# Mutations in a minibinder against the growth inhibitor PemK

Target, bacterial growth inhibitor PemK: MGLSQYDVCLVQLDPTVGKEIKKTRPCLILSPDEMNEFSHTIIIAPMTTKDHLEIPTRIRTKFQKKIGWIALDQLGSIDKRRITKTLGAINRTCISKIKAVLKEMLID

Starting binder: SLRKFFEMFLSLFRAAAASGGNVEQVFEILDRQLDDFYEGAKKRGMKEYVELVKEFKRRLRDEYERARS

Predicted starting complex, target first:
């Protein structure tokens, strides 16, 4: 399975429900390709449909004709085995916004 | 690039601390992720990556101690 930085993937979130699959959640891969290749785990940011208008670390995006928010403040580390599907890259304007937000945070 | 990612890593730690998140749990998760990458890089003889991780583990700990003070 090819895992690229800034791809959206579906992640199985709750191992305690192993008797049945309850939830998968779209997540943006933040870790660079080298980390995705070398590590057992990757860094993701969850994506949500809840409106987060005034939170600077949450970035509005349109992916596959749906509006969502990338929650950079809720990053997490997940085992690659929890990834059930990859859905392709987010658009370039979204990547530019992610980088801009991260630069602003670093300057502070 | 990998350096830019680690810089982002530190800034996300700061954002979690500012939003009232559990700084200790966030530190532990991020520090463990750096360890996982270190072991993979070390096994592959990627010395440049190994040194980069060492730098960023020190910087993450510094940020954690600042957030606690």
């Amino acid at each position: 399975m090819g895992l690229s930085q800034y791809d959206v993937c579906l992640v199985q979130l709750d191992p305690t429900v192993g008797k049945e699959i309850k939830k998968t959640r779209p997540c943006l891969i933040l870790s660079p390709d080298e980390m995705n290749e070398f590590s057992h785990t990757i860094i993701i940011a969850p994506m949500t449909t809840k409106d987060h208008l005034e939170i600077p670390t949450r970035i509005r995006t349109k992916f596959q004709k749906k509006i969502g928010w990338i929650a950079l403040d809720q990053l997490g580390s997940i085992d690659k085995r929890r990834i059930t599907k990859t859905l392709g890259a987010i658009n370039r304007t979204c990547i530019s916004k992610i980088k801009a937000v991260l630069k602003e945070m670093l300057i502070d | 690039s990998l350096r830019k990612f680690f810089e982002m890593f530190l800034s996300l730690f700061r954002a979690a601390a500012a939003s009232g998140g559990n700084v200790e749990q966030v530190f532990e998760i991020l520090d463990r992720q750096l360890d996982d990458f270190y072991e993979g890089a070390k096994k592959r003889g990627m010395k440049e990556y190994v040194e980069l991780v060492k730098e960023f583990k020190r910087r993450l700990r510094d940020e954690y101690e600042r957030a606690r003070s």

All structures and binding effects described here are computed, not measured.

## F5L and R44L

Binder Phe5, in helix 1, lies against target Leu30, Ser31, Pro32, Met35 and Ile43, while binder Arg44, in helix 2, touches target Phe38. With F5L and R44L applied, predicted binding is greatly reduced. The mutant cannot be placed reliably on the target, so its contacts are unknown and neither mutation can be singled out.

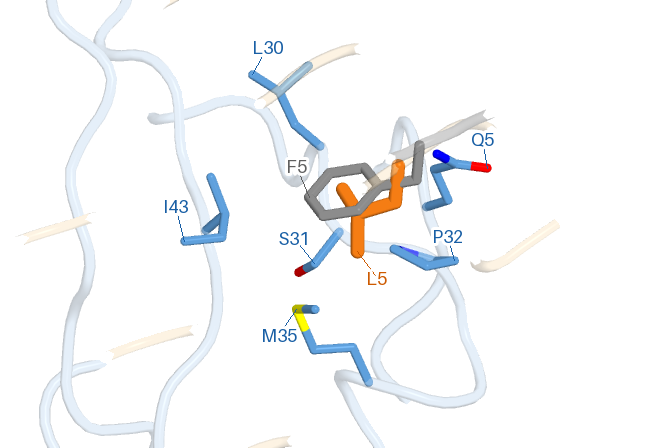
F5L near target Leu30, Pro32, Met35 and Ile43, with the mutant overlaid on the parent pose (old side chain gray, new orange, target residues blue). Only one of the repeated predictions is pictured each time, with dashes for its possible hydrogen bonds; the discussion ignores those that don't recur across predictions.

## F37I and Y49W

Binder Phe37 contacts target Met35 and Phe38, and binder Tyr49, in helix 3, contacts target Glu34 and Phe38. Our calculations indicate that F37I with Y49W disfavors complex formation. No dependable pose emerges. Both replacements are hydrophobic, so the fit around target Phe38 may depend on side-chain shape.

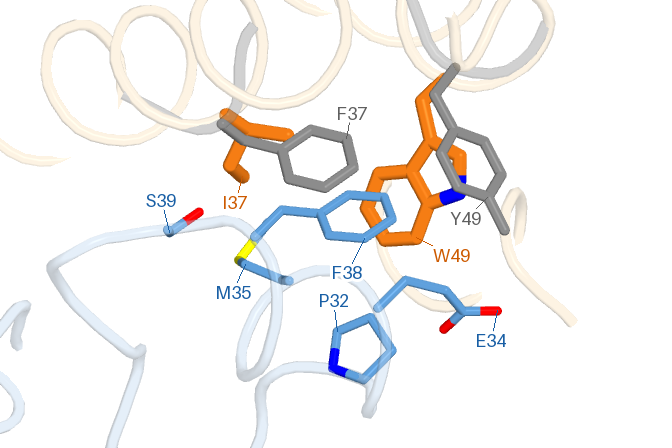
F37I and Y49W near target Glu34, Met35 and Phe38, overlaid on the parent pose.

## F27Y and Y49N

Binder Phe27, in helix 2, has no lasting target contact, whereas Tyr49 rests on target Glu34 and Phe38. The F27Y/Y49N mutant shows a predicted loss of affinity, and its placement is uncertain. A short, polar asparagine would cover the target ring poorly, although Tyr27 could also disturb the binder's own packing.

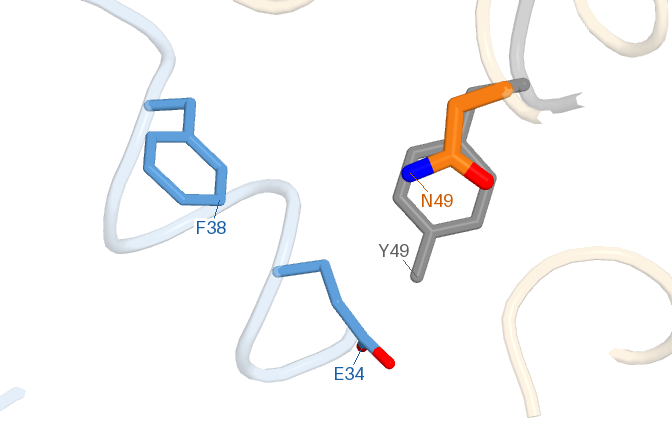
Y49N beside target Glu34 and Phe38.

## F5L and S11A

F5L alters the binder ring facing target Leu30, Pro32 and Met35, and S11A removes the hydroxyl from a helix 1 serine touching target Leu106. With both applied, binding is expected to be much weaker. The binding mode is unresolved. A second large loss with Leu5 casts suspicion on that residue without isolating it.

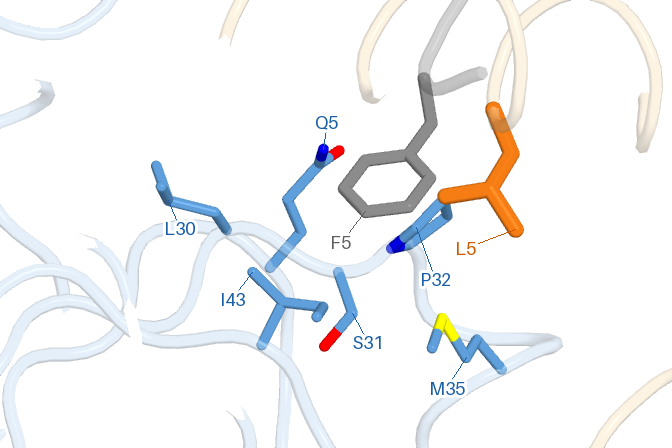
F5L with target Leu30, Ser31, Pro32, Met35 and Ile43.

## A18R and Q33N

Binder Ala18, in helix 1, makes no persistent target contact. Binder Gln33, in helix 2, hydrogen-bonds to target Thr41 and Ser77 and lies against Met35, Thr41 and Ile43. The calculations find A18R with Q33N roughly neutral toward complex formation, and the parent sequence is retained.

Arg18 only grazes target Asp108. Asn33 still bonds to Thr41 and Ser77 and touches Ile43, but gives up Met35 and the Thr41 backbone. Keeping an amide probably preserves enough of this polar network.

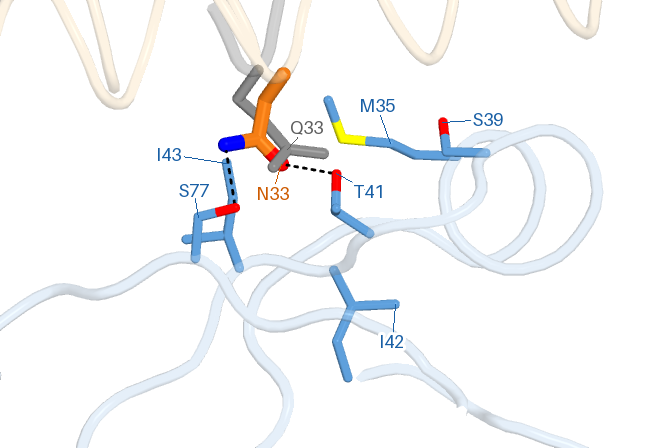
Q33N among target Met35, Thr41, Ile43 and Ser77.

## F5Y and L12I

F5Y adds a hydroxyl to the binder ring near target Pro32 and Met35. L12I moves the branch point of a helix 1 side chain that contacts target Leu72, Leu75, Leu102 and Met105. Affinity is predicted to fall. The mutant has no well-defined pose, so contacts cannot explain why this conservative pair fares worse.

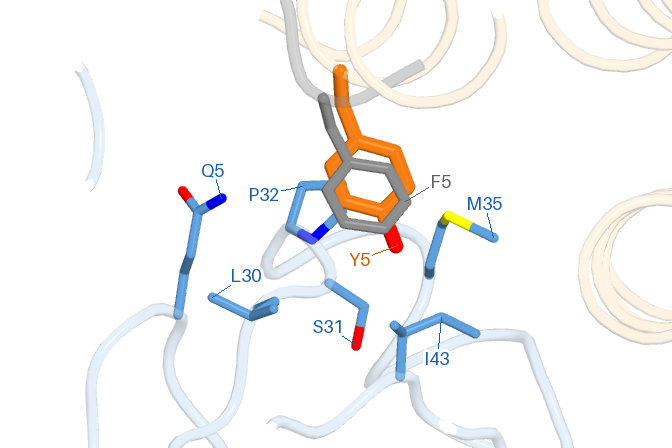
F5Y near target Leu30, Pro32, Met35 and Ile43.

## F5L and L12E

These mutations replace binder Phe5, beside target Pro32 and Met35, and binder Leu12, among target Leu72, Leu75, Leu102 and Met105. With F5L and L12E applied, modelled binding drops sharply, and no trustworthy complex is obtained. Burying a carboxylate among nonpolar residues would be costly, but Leu5 may also contribute.

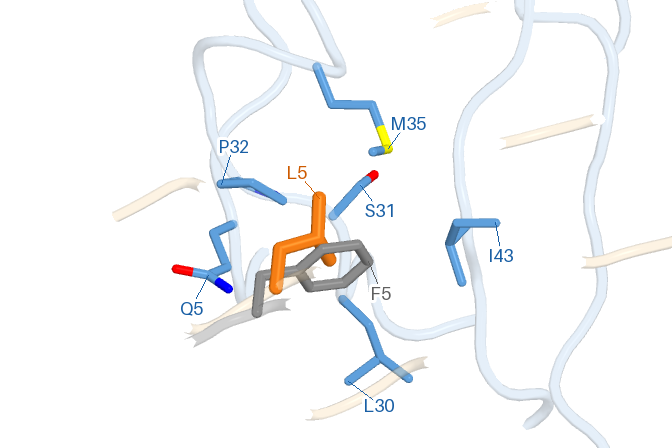
F5L near target Leu30, Pro32 and Met35, overlaid on the parent pose.

## L12R and R44Y

Binder Leu12 occupies the nonpolar patch around target Leu75, and binder Arg44 lies on target Phe38. Our calculations indicate that L12R with R44Y strongly disfavors the complex. The binder's position is left undetermined. Arginine plausibly suits the patch no better than glutamate, while the effect of Tyr44 cannot be separated.

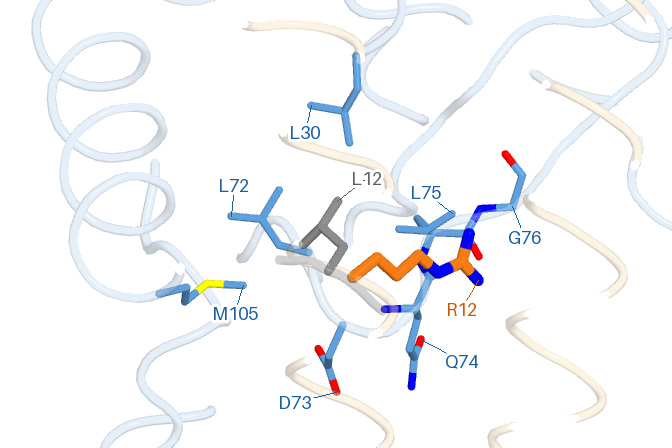
L12R near target Leu72, Leu75 and Met105, overlaid on the parent pose.

## L12K and D36M

Binder Leu12 faces the target's cluster of leucines. Binder Asp36, in helix 2, touches target Ser39 and hydrogen-bonds to the backbone of His40 and Thr41 and to the Thr41 side chain. The L12K/D36M mutant carries a large predicted affinity loss and yields no reliable pose. Each mutation looks mismatched, since lysine brings charge to a nonpolar site and methionine cannot replace the carboxylate's hydrogen bonds.

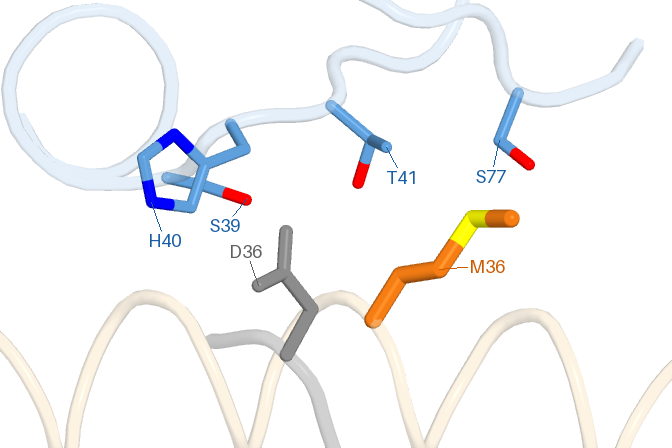
D36M beside target Ser39, His40 and Thr41.

## F5L and Q33Y

Binder Phe5 and Gln33 both touch target Met35 and Ile43, and Gln33 also bonds to target Thr41 and Ser77. With F5L and Q33Y applied, predicted binding is severely reduced. The complex cannot be modelled with confidence. Tyrosine may be too bulky for the amide's site, though Leu5 has accompanied a large loss every time.

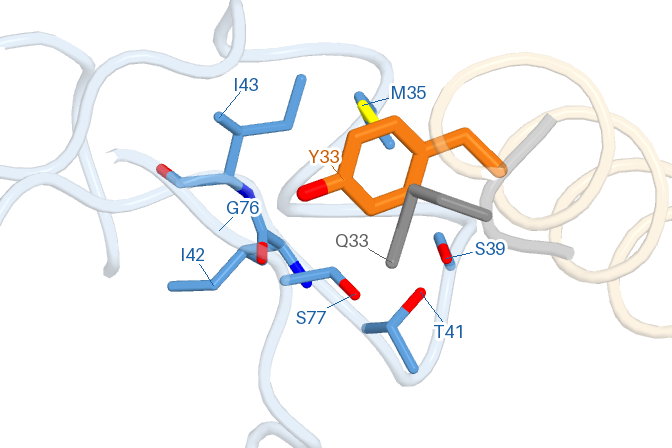
Q33Y among target Met35, Thr41, Ile43 and Ser77.

## L12E and Y49N

Binder Leu12 meets target Leu75 and its nonpolar neighbors, and binder Tyr49 meets target Glu34 and Phe38. The calculations strongly disfavor complex formation for L12E with Y49N, and give no settled pose. The loss exceeds that of F27Y/Y49N, consistent with a heavy penalty for charge at position 12.

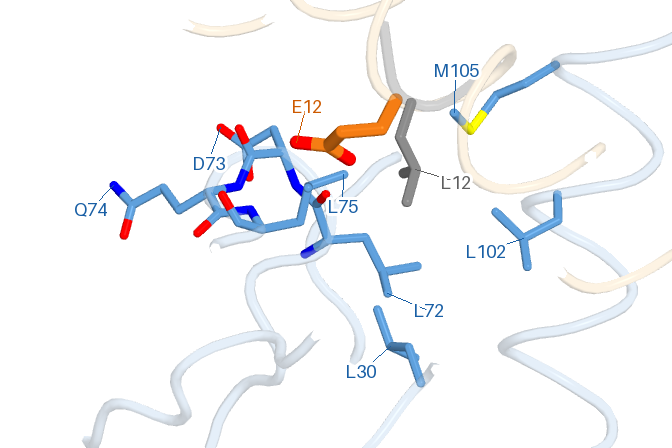
L12E near target Leu72, Leu75, Leu102 and Met105, overlaid on the parent pose.

## S11L and M46K

Binder Ser11 touches target Leu106, and binder Met46, in the loop after helix 2, touches target Phe38. The S11L/M46K mutant shows a predicted affinity gain and becomes the parent sequence.

Both new residues keep the same partners. Binder Met8 and Leu12 move from target Leu102 to Leu106, and binder Arg44 gains a hydrogen bond to the target Glu37 backbone. Leucine probably offers Leu106 a better nonpolar surface than serine, while lysine can still lay its methylene groups on Phe38. Their separate contributions are unknown.

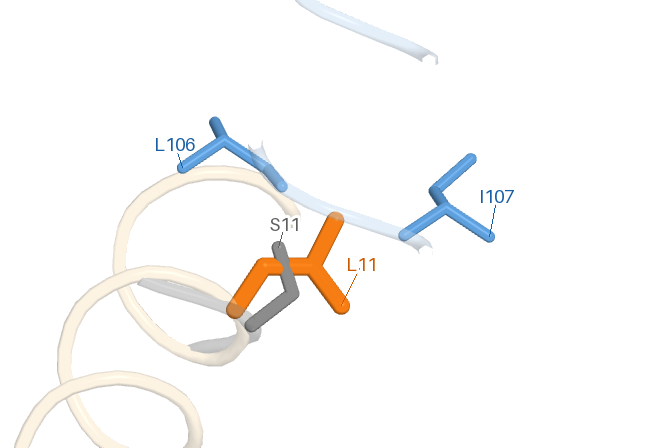
S11L beside target Leu106 and Ile107, with the previous binder overlaid on the new pose.

## F5G and E7A

F5G removes the binder side chain covering target Leu30, Ser31, Pro32, Met35 and Ile43. E7A changes a helix 1 glutamate with no regular target contact. With both applied, predicted binding is enhanced, and the pair is carried forward.

The binder shifts, leaving Gly5 only brushing target Pro32. Binder Phe9 reaches target Ser31, and binder Met8 and Leu11 engage target Leu102. Met8 and Leu12 leave target Leu106, and Gln33 loses its bond to target Ser77. The ring at position 5 is thus dispensable in this background. Removing it may permit a seating that leucine or tyrosine would obstruct, although helix-favoring Ala7 could also help.

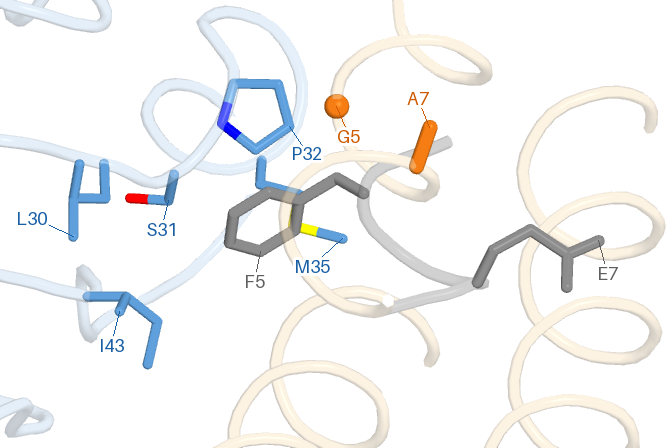
F5G and E7A with target Leu30, Ser31, Pro32, Met35 and Ile43.

## M8L and L12I

In the current parent sequence, binder Met8 contacts target Leu102, and binder Leu12 contacts target Leu30, Leu75 and Leu102. Our calculations indicate that M8L with L12I favors complex formation, and this mutant becomes the parent sequence.

Leu8 now lies against target Tyr6 and Leu30, Ile12 retains only Leu75, and binder Ile29 also reaches Leu75. These branched side chains may fit the shifted interface better. L12I earlier accompanied a loss with F5Y, so its value may depend on its neighbors, or Leu8 may supply the gain.

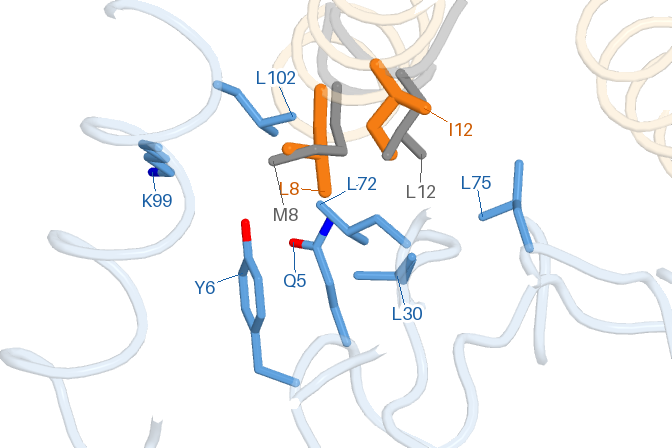
M8L and L12I near target Tyr6, Leu30, Leu75 and Leu102.

## L2G and L8Y

Binder Leu2 touches target Glu34 and Met35 and forms a backbone hydrogen bond to Glu34. Binder Leu8 rests on target Tyr6 and Leu30. For L2G with L8Y, the predicted affinity loss is large.

Gly2 merely skims Glu34. Tyr8 bonds to the Leu30 backbone and contacts Leu30 and Leu102, but leaves Tyr6. The new hydrogen bond apparently cannot offset the lost hold at the start of helix 1, or the larger ring itself fits poorly.

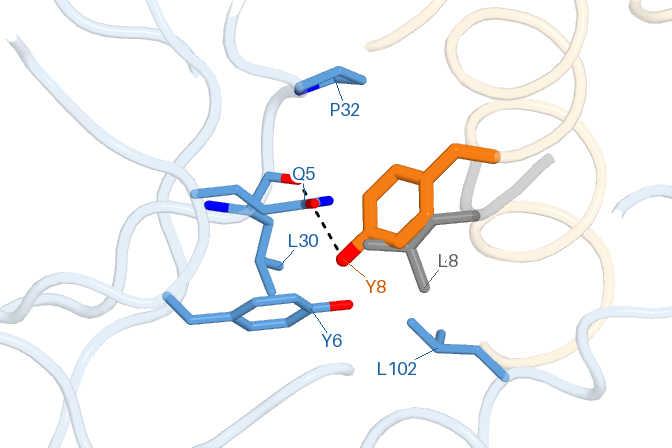
L8Y near target Tyr6, Leu30 and Leu102.

## L8M and Q33E

Binder Leu8 contacts target Tyr6 and Leu30. Binder Gln33 now bonds to target Ser39 and Thr41, including the Thr41 backbone, and lies along Thr41, Ile42 and Ile43. With L8M and Q33E applied, binding is expected to weaken markedly.

The pose changes. Met8 touches target Leu30 and Ile43, and Glu33 touches Thr41 but bonds only to Ser77. Binder Leu2 loses its bond to target Glu34, and Phe9 leaves target Ser31 and Pro32. Glutamate lacks the amide's hydrogen-bond donor and is costly to bury, a likely cause, although restoring Met8 may contribute.

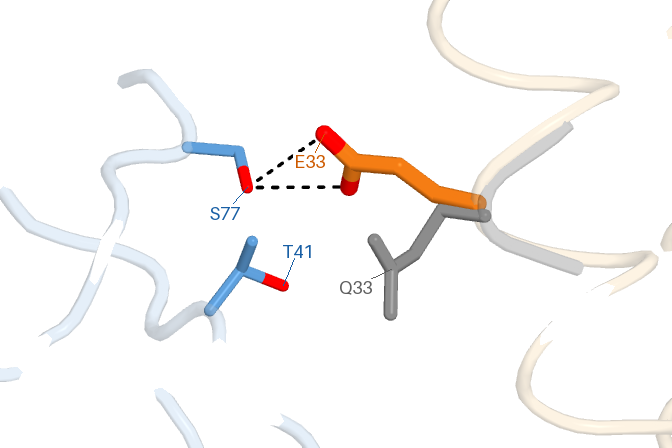
Q33E beside target Thr41 and Ser77, with the parent binder overlaid on the new pose.

## N22D and R44H

Binder Asn22 sits in a loop without sustained target contact, and binder Arg44 touches target Phe38. The calculations find N22D with R44H about neutral toward complex formation, so the parent sequence stands.

Asp22 forms no lasting contact, and His44 stays on Phe38, suggesting that one flat, polar group can replace another here. Binder Gln33 trades its bond to target Ser39 for one to Ser77. Binder Phe37 also loses its Ser39 bond, while target Met35 exchanges binder Leu2 for Phe6 and Gln33.

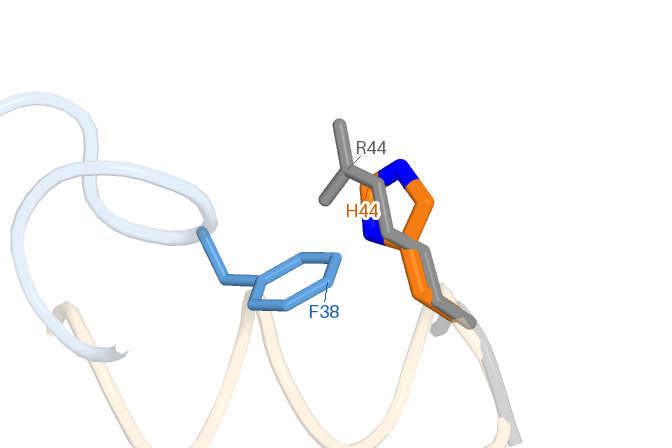
R44H beside target Phe38.

## A15F and F37Y

Binder Ala15 touches target Met105. Binder Phe37 contacts target Glu34, Met35 and Phe38 and makes a backbone hydrogen bond to Ser39. The A15F/F37Y mutant is predicted to lose much affinity.

Phe15 reaches target Thr57, Leu72, Val101, Leu102 and Met105, and Tyr37 keeps the ring contacts but not the Ser39 bond. Binder Leu2, Leu11 and Gln33 also lose interactions with target Glu34, Lys103 and Ser39, respectively. The bulk of Phe15 may lever the binder out of position despite its wider contact, or the added hydroxyl at 37 may be unwelcome.

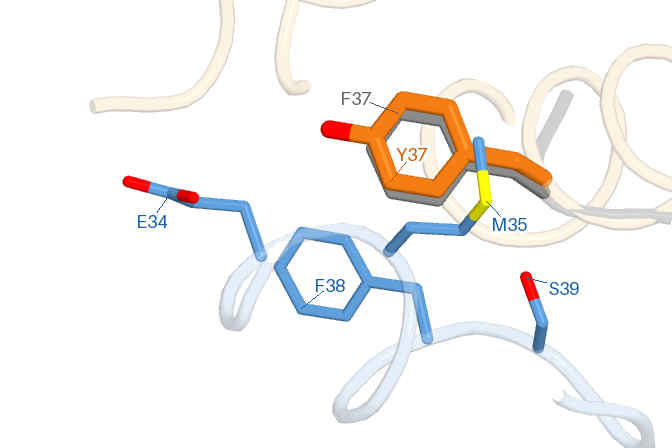
F37Y among target Glu34, Met35, Phe38 and Ser39.

## Final design and the preferences of PemK

The best design combines F5G, E7A, M8L, S11L, L12I and M46K. It is predicted to bind far better than the starting binder, and its interface is modelled with confidence.

Final binder: SLRKGFALFLLIFRAAAASGGNVEQVFEILDRQLDDFYEGAKKRGKKEYVELVKEFKRRLRDEYERARS

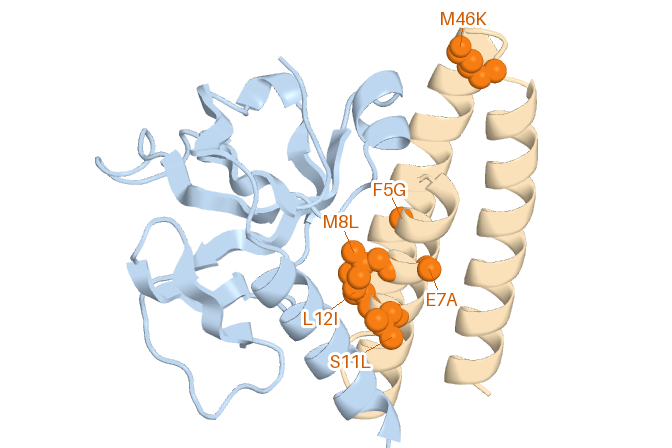
The final complex, with the target pale blue, the binder pale orange and side chains that differ from the start as orange spheres.

The predictions favor a largely nonpolar face on helix 1. Binder Leu2 meets target Glu34 and Met35, Leu8 meets Tyr6 and Leu30, Phe9 covers Ser31, Pro32, Met35 and Ile43, and Leu11 meets Leu102 and Lys103. Binder Ile12, with Ile29 from helix 2, covers target Leu75. Small residues are favored at binder position 15, facing target Met105, and at position 5, where glycine accompanies a shifted pose.

Around target Ser39 to Thr41, the predictions favor hydrogen-bonding groups, namely an amide at binder position 33 and aspartate at 36. Target Phe38 is best served by binder Phe37 and Tyr49, flanked by arginine or histidine at 44 and lysine at 46.

Because every mutant carries a pair of mutations, the warnings are inferences. The predictions argue most consistently against charge at binder position 12 and leucine at 5. They also discourage glutamate or tyrosine at 33, methionine at 36, glycine at 2, bulky rings at 8 or 15, and replacing the aromatic residues at 37 and 49.